Side-chain changes in a minibinder against a ladybird lipid-recognition protein

The binder covers a broad surface of strands and loops on an MD-2-related lipid-recognition domain-containing protein from ladybird beetles (Coccinellidae). One part of this surface mixes aromatic rings with acidic side chains, while another sets hydrophobic residues among charged neighbours. The binder is a 67-residue miniprotein with an N-terminal loop and three helices. All structures and binding effects described here come from computation, and none is an experimental measurement.

Target sequence: MFSSIVKVSTLVILLNCLWNVQCVYWYDCEDIPTVGKVEAVKIPGCEATEESSRCRLKRGTNMTFSVTFKSDVPTDTLKAVVHGVVFGEERIFKLPNDNGCVDSGITCPIAKDSLQTYTTSLPVKRYYPKVSVDVKWELQNKEGKDIWCIMVPSKLS

Starting binder sequence: QFDFGLSPEENKLIFRLAQKSGGDRQRFNELMRRAYRRRRNEIRANLTPEQRRQARRIFRIIFGDDQ

Here is the predicted structure of the unmutated complex.
Amino acid sequence: MFSSIVKVSTLVILLNCLWNVQCVYWYDCEDIPTVGKVEAVKIPGCEATEESSRCRLKRGTNMTFSVTFKSDVPTDTLKAVVHGVVFGEERIFKLPNDNGCVDSGITCPIAKDSLQTYTTSLPVKRYYPKVSVDVKWELQNKEGKDIWCIMVPSKLS
Amino acid sequence: QFDFGLSPEENKLIFRLAQKSGGDRQRFNELMRRAYRRRRNEIRANLTPEQRRQARRIFRIIFGDDQ
């Protein structure tokens, strides 16, 4: 009886990771107030394992990044901001398109508490050195306030 | 290669918490923040002069903004 219960629980966990849930490790930025909430993050190819909790950013490719969220306030503008954090030092990474209202899956304006999915691509150049980098990813409204801010521990590979 | 991962024990704990998806996102976020803050602090505290030089070069290559 107990053996059957344990096996069922293990199978459910494995199915959630393999079939229904992208296992991307992310966390909310430290000490940054936000006017929204992230409900899901999807980064294809960025599955963490028991041996490593860093997202592999393959050089010479574009990384697709999707964030599902709700904003606490309406806004007619959205600006995406990305920083790379290397050795604890933060530097802005210029996106090809930082306008979250254009080619992002979002039509602005967005209403308070509407469910939105922001999608964009981050180019990873082949000549980047192989280093660990934490990706700080923000989406800002018209007042420059963060709707959300997430950290994605990563490594260039 | 600068791949400063977490300890095997920390990675296993984080993986197990992630498998409980839909459980305690706030506790998972707190665990992740503490683990990676600790690791970043350890790395910064132990940088050699050579690694500091390489960091400046890395910033120039990836971000293009260092002098």

At the start, binder helix 1 lies against target Y25 and the loop from T49 to S53. Helix 2 follows target Y25 to E30, and helix 3 covers the region around target F87 and P129. Each design is compared with the baseline, the best design up to that point, and a substitution is carried forward only when its design becomes the baseline.

D65E, in the binder's C-terminal tail, leaves predicted binding about the same. The aspartate forms a salt bridge with target R91, and the longer glutamate keeps it while also resting against that arginine. Elsewhere, binder F15 loses a backbone hydrogen bond to target Y25. Either acid seems able to reach R91, and D65 stays.

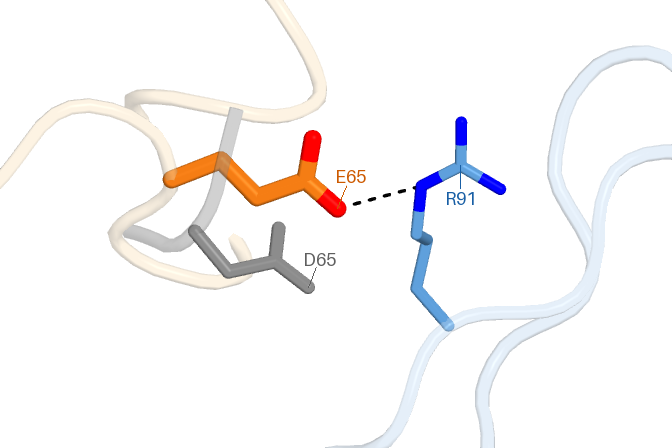
D65E beside target R91, with the old side chain in gray, the new one in orange and the target in blue. The close-ups each come from a single predicted structure, whose polar contacts are dashed; the description keeps to bonds found in a majority of the models.

F2I, in the N-terminal loop, makes little difference to predicted binding. F2 touches target F87 and V131 and pairs its backbone with that of target S132, whereas isoleucine keeps only the F87 contact. Binder F4 also loses its backbone hydrogen bond to S132, and binder R40 switches its salt bridge from target D134 to E30. The interface appears to absorb these rearrangements, and the baseline is unchanged.

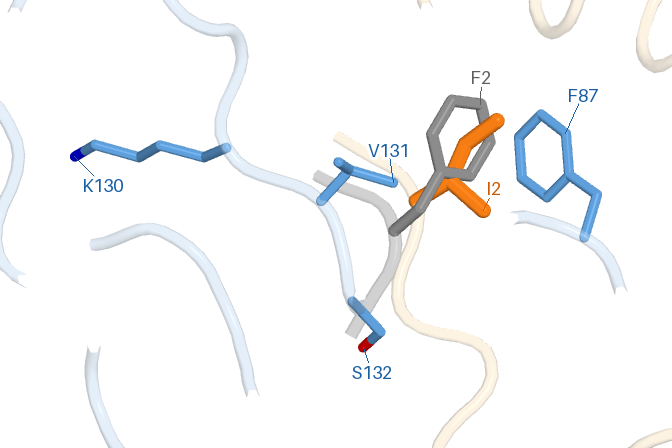
F2I with target F87, K130, V131 and S132.

With R37A in helix 2, predicted binding is essentially unchanged. Alanine gives up the salt bridge to target E30 and hardly reaches that residue. The bridge from binder D3 to target K155 also goes, as does the contact of binder Y36 with target R54. Salt bridges often contribute little when water competes for the charges, which may be the case here. R37 remains.

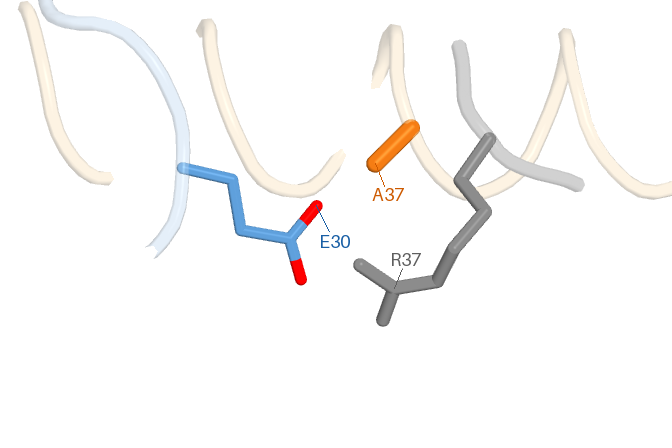
R37A next to target E30.

Q1T, at the binder's N-terminus, is neutral for predicted binding. Glutamine only grazes target K130, and threonine sits more fully against it. A contact at a chain end, where motion is usually greatest, may be worth little. The baseline keeps Q1.

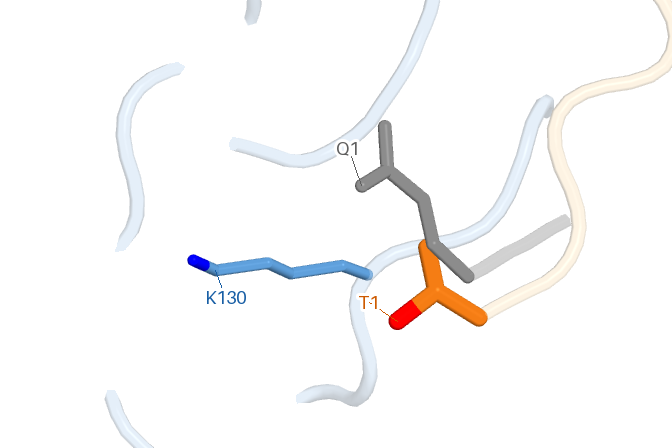
Q1T next to target K130.

N29L, in helix 2, makes predicted binding far weaker. The asparagine lies against target Y27 and hydrogen-bonds to target D28. With leucine, the binder cannot be placed reliably, so there are no new contacts to interpret. Leucine is similar in size but cannot donate a side-chain hydrogen bond, which suggests that the amide matters beside this acid. N29 is retained.

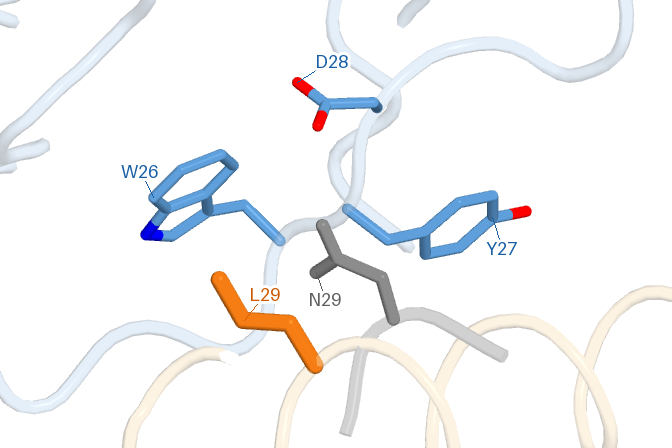
N29L with target W26, Y27 and D28.

Y36F, also in helix 2, gives stronger predicted binding. The tyrosine sits among target Y27, R54 and P153 and hydrogen-bonds to the side chain and backbone of target S53. Phenylalanine keeps the same neighbours and simply rests against S53. Elsewhere, binder Q67 gains contact with target R91, and binder F15 loses its backbone hydrogen bond to target Y25. A hydroxyl must shed water to enter an interface, and its hydrogen bonds here may not repay that cost. This design becomes the baseline.

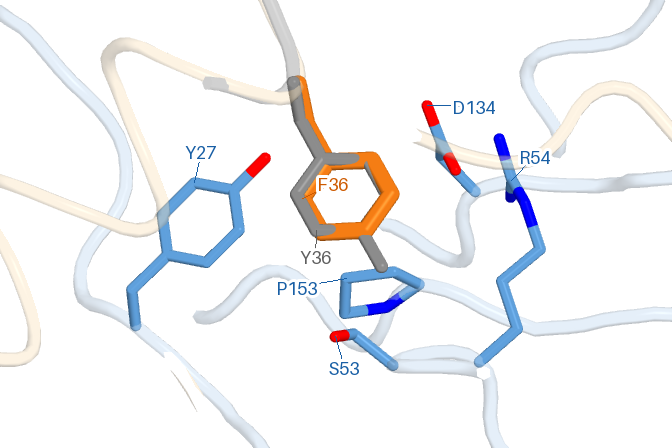
Y36F among target Y27, S53, R54, D134 and P153.

With M32E, one helical turn earlier, predicted binding is much weaker. Methionine lies against the rings of target Y25, Y27 and P153. Glutamate still touches the tyrosines and hydrogen-bonds to Y25, but it leaves P153 and the binder shifts. Binder N29 loses its bond to target D28 and binder A18 parts from target Y25, although new contacts appear, including a salt bridge from binder R37 to target D31. The likely cost is placing a charge in a largely nonpolar site. M32 stays.

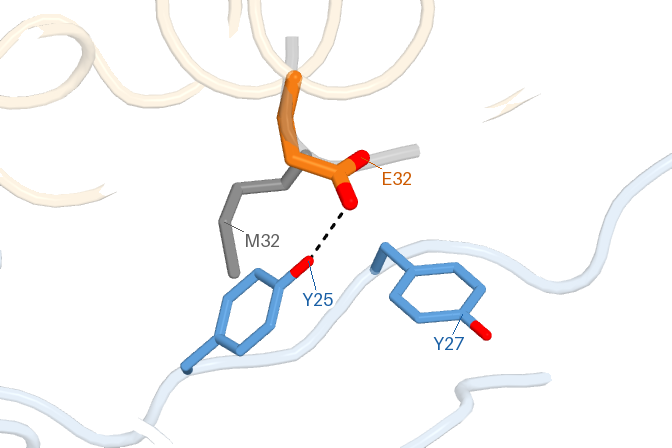
M32E with target Y25 and Y27, the old binder overlaid on the new pose.

N29W weakens predicted binding greatly. No dependable arrangement of the complex emerges to replace the one in which asparagine meets target Y27 and D28. The bulky indole may crowd this loop, but the much smaller leucine also fares badly, so losing a compact polar partner for D28 is the simpler shared explanation. The substitution is dropped.

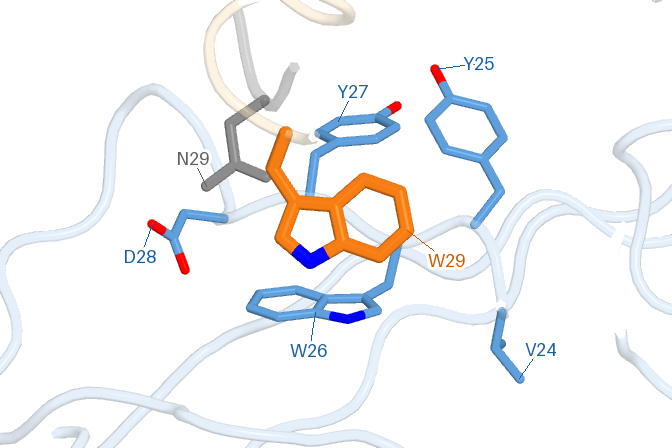
N29W with target V24, Y25, W26, Y27 and D28.

For R25W, early in helix 2, predicted binding is far weaker. Arginine lies along target W26 and hydrogen-bonds to its backbone, while the tryptophan design has no trustworthy position on the target. A rigid ring probably cannot reproduce the combination of a flexible stem and a hydrogen-bonding tip. The baseline keeps R25.

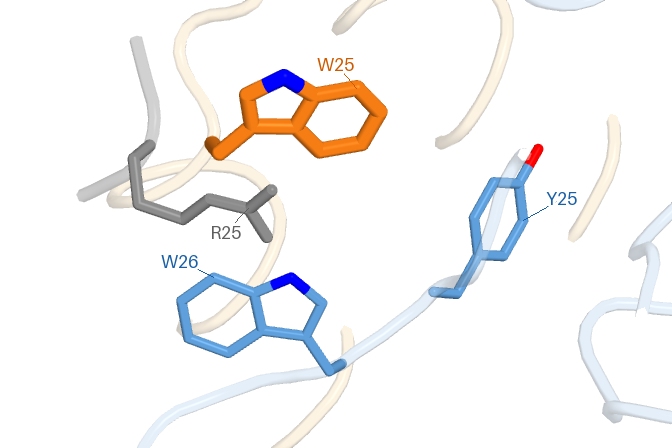
R25W with target Y25 and W26, the variant overlaid on the earlier design's pose.

G5E, in the N-terminal loop, strengthens predicted binding. Glycine has only a glancing contact with target R54. Glutamate reaches out to hydrogen-bond with target S52 and form a salt bridge with target K155. It seems to add well-matched polar partners at a position that had no side-chain contacts to sacrifice. The baseline now carries G5E/Y36F.

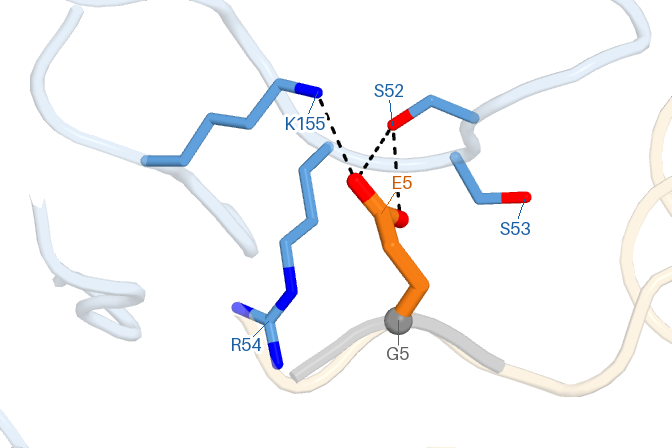
G5E with target S52, S53, R54 and K155.

A55L, in helix 3, leads to weaker predicted binding. Alanine touches target F87, and leucine reaches target V86 as well. However, binder I58 loses contact with target F87, binder R40 with target V85, and binder F4 with target S132. The branched side chain may gain its own contact by displacing others, and it is not carried forward.

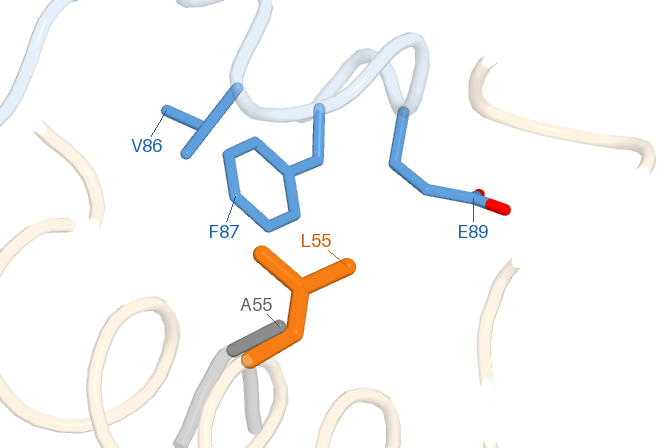
A55L with target V86, F87 and E89.

With R40F in helix 2, predicted binding becomes much weaker. Arginine hydrogen-bonds to target Y27, leans on target V85 and forms a salt bridge with target D134. Phenylalanine can supply neither polar interaction, and the modelled complex is too uncertain to read. R40 probably helps by linking the target's aromatic loop to its strands, and it stays.

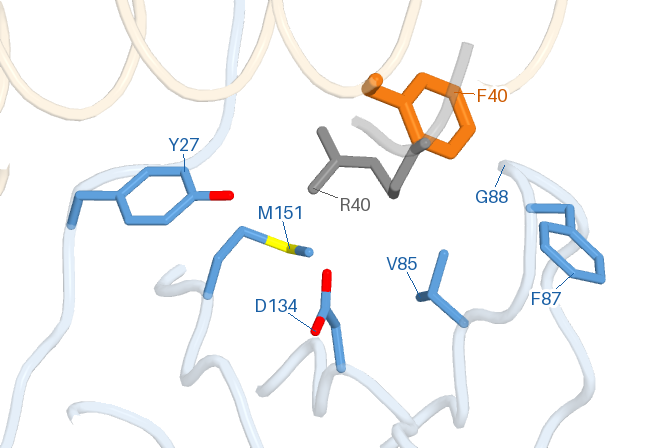
R40F among target Y27, V85, F87, G88, D134 and M151.

F2Y leaves predicted binding level with the baseline. Tyrosine preserves the contacts with target F87 and V131 and the backbone pairing with target S132, while binder R40 gains packing against target D134. The added hydroxyl finds no hydrogen-bond partner on the target, consistent with the neutral result. F2 is kept.

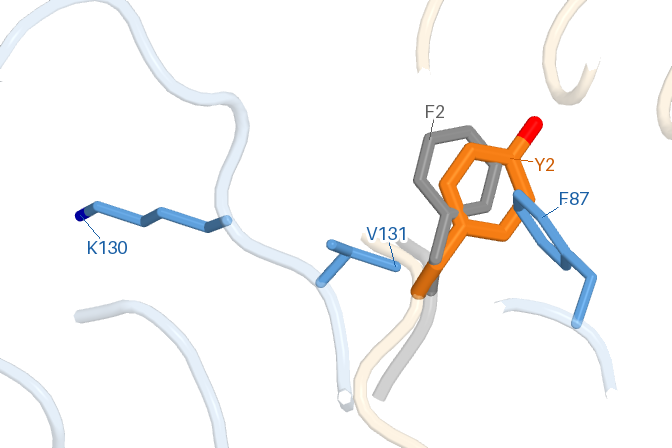
F2Y with target F87, K130 and V131.

K12N, in helix 1, has no clear effect on predicted binding. Lysine rests against target E50, and asparagine hydrogen-bonds to it instead. One modest surface interaction apparently replaces another, so the baseline stands.

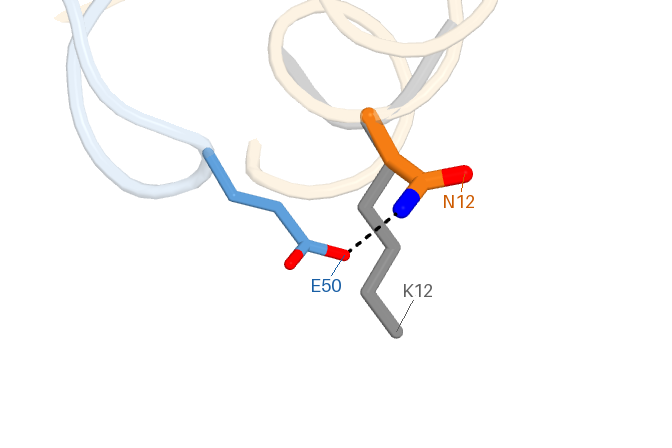
K12N next to target E50.

I14M, further along helix 1, makes predicted binding weaker. In the baseline, isoleucine touches target Y25 and S53, and methionine extends this to target R54 and P153. Contacts change elsewhere too: binder F2 loses target V131 and its backbone pairing with S132, while binder F4 picks up V131 but loses a backbone hydrogen bond to R54. These mixed changes do not clearly explain the result, though immobilizing a flexible methionine may carry a cost. I14 remains.

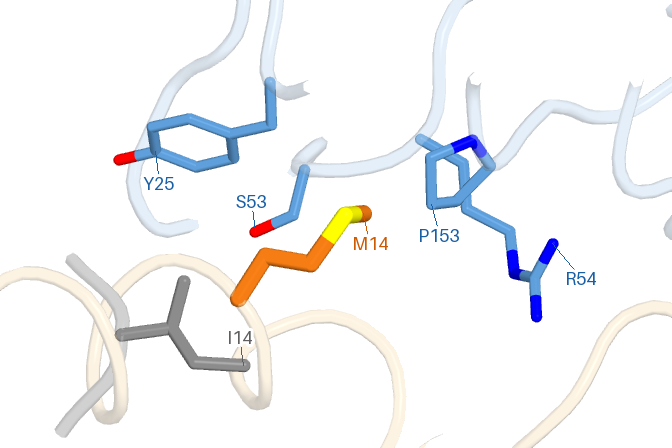
I14M with target Y25, S53, R54 and P153.

After L6V, in the N-terminal loop, predicted binding is about the same. Leucine only skims target S53, and valine is similarly marginal beside target R54 and S132. Binder F2 and F4 undergo the changes just described for I14M, which suggests that this loop rearrangement alone does not account for the methionine result. The baseline keeps L6.

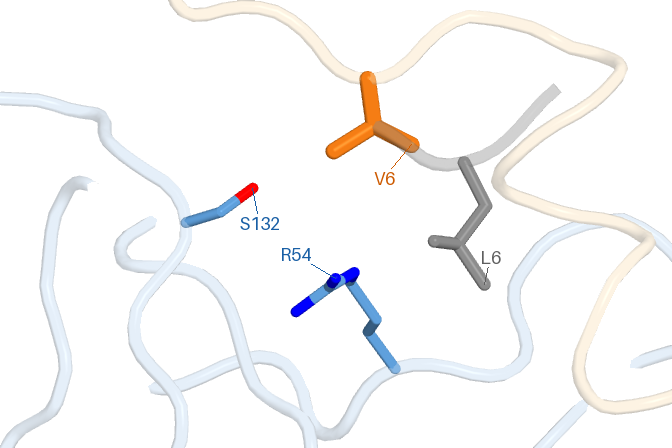
L6V with target R54 and S132, the old binder overlaid on the new pose.

E5T weakens predicted binding. The short, uncharged threonine makes no lasting contact with the target, giving up the hydrogen bond to S52 and the salt bridge to K155. Binder F2 and F4 lose backbone hydrogen bonds to target S132 and R54, respectively, and new contacts from helix 1 to target S9 and I13 evidently do not compensate. Together with the glycine comparison, this points to the value of glutamate's reach and charge. E5 stays.

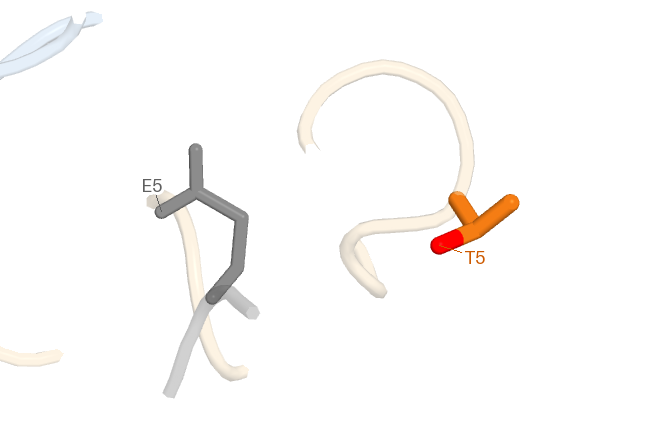
E5T, the old binder overlaid on the new pose, with no target residue near enough to draw.

With F28L in helix 2, predicted binding holds steady. Phenylalanine touches target Y25, whereas leucine has no consistent target partner. Binder M32 gains a contact with target W26, which may offset the loss, or the ring may contribute little in the first place. F28 is retained.

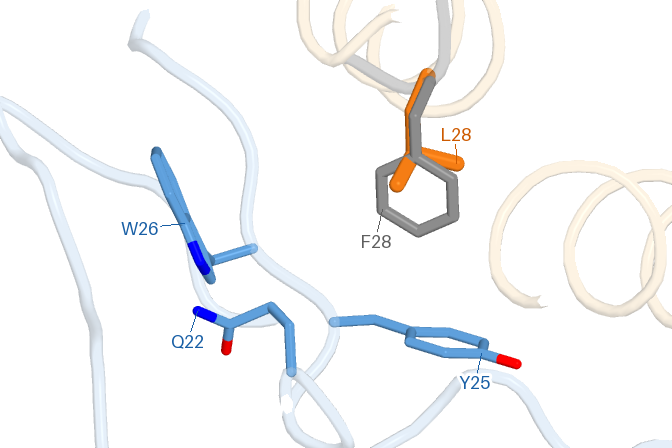
F28L with target Q22, Y25 and W26.

A55K, in helix 3, makes predicted binding stronger. Lysine keeps alanine's contact with target F87 and also runs alongside target E89, forming a salt bridge with it. Given the leucine result, size alone is an unlikely explanation. An unbranched chain can plausibly pass F87 without disturbing its neighbours and bring a positive charge to the acid. This design becomes the baseline.

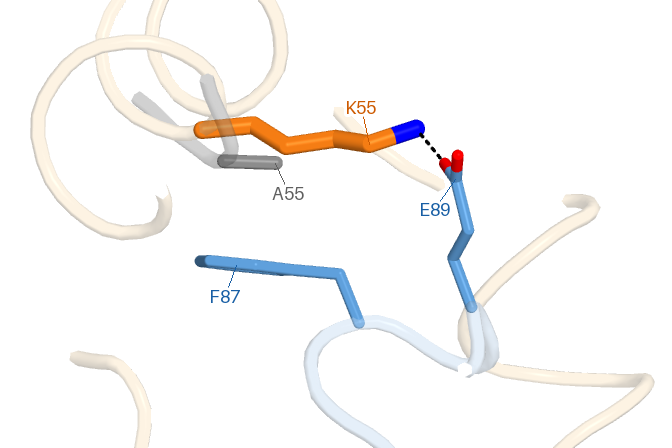
A55K with target F87 and E89.

The best design overall is G5E/Y36F/A55K, whose predicted binding is far stronger than that of the starting binder and whose interface is modelled with confidence.

Final binder sequence: QFDFELSPEENKLIFRLAQKSGGDRQRFNELMRRAFRRRRNEIRANLTPEQRRQKRRIFRIIFGDDQ

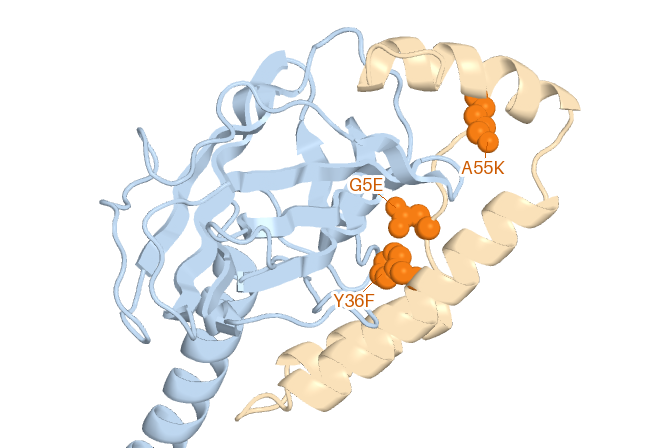
The whole final complex, with the target in pale blue, the binder in pale orange and the G5E/Y36F/A55K side chains as orange spheres.

Against this target, the predictions favor a binder whose helix 2 closely matches the loop from target Y25 to D28. That means arginine at binder position 25 for the backbone of target W26, a small amide at 29 for target D28, and arginine at 40 between target Y27 and D134. Nonpolar side chains are preferred beside target Y27 and P153, with methionine at binder position 32 and phenylalanine at 36. Binder I58, F59, I61, I62 and F63 cover the hydrophobic region around target V86, F87, F93 and P129, although no substitution tests their contribution.

Around this core, the predictions favor long, charged side chains that reach an opposite charge: glutamate at binder position 5 for target K155, and lysine at 55 for target E89. Binder positions 1, 2, 6, 12, 28, 37 and 65 tolerate the substitutions tried. The predictions argue most strongly against hydrophobic replacements for binder R25, N29 or R40 and against an acid at position 32, and they also disfavor threonine at 5, methionine at 14 and leucine at 55.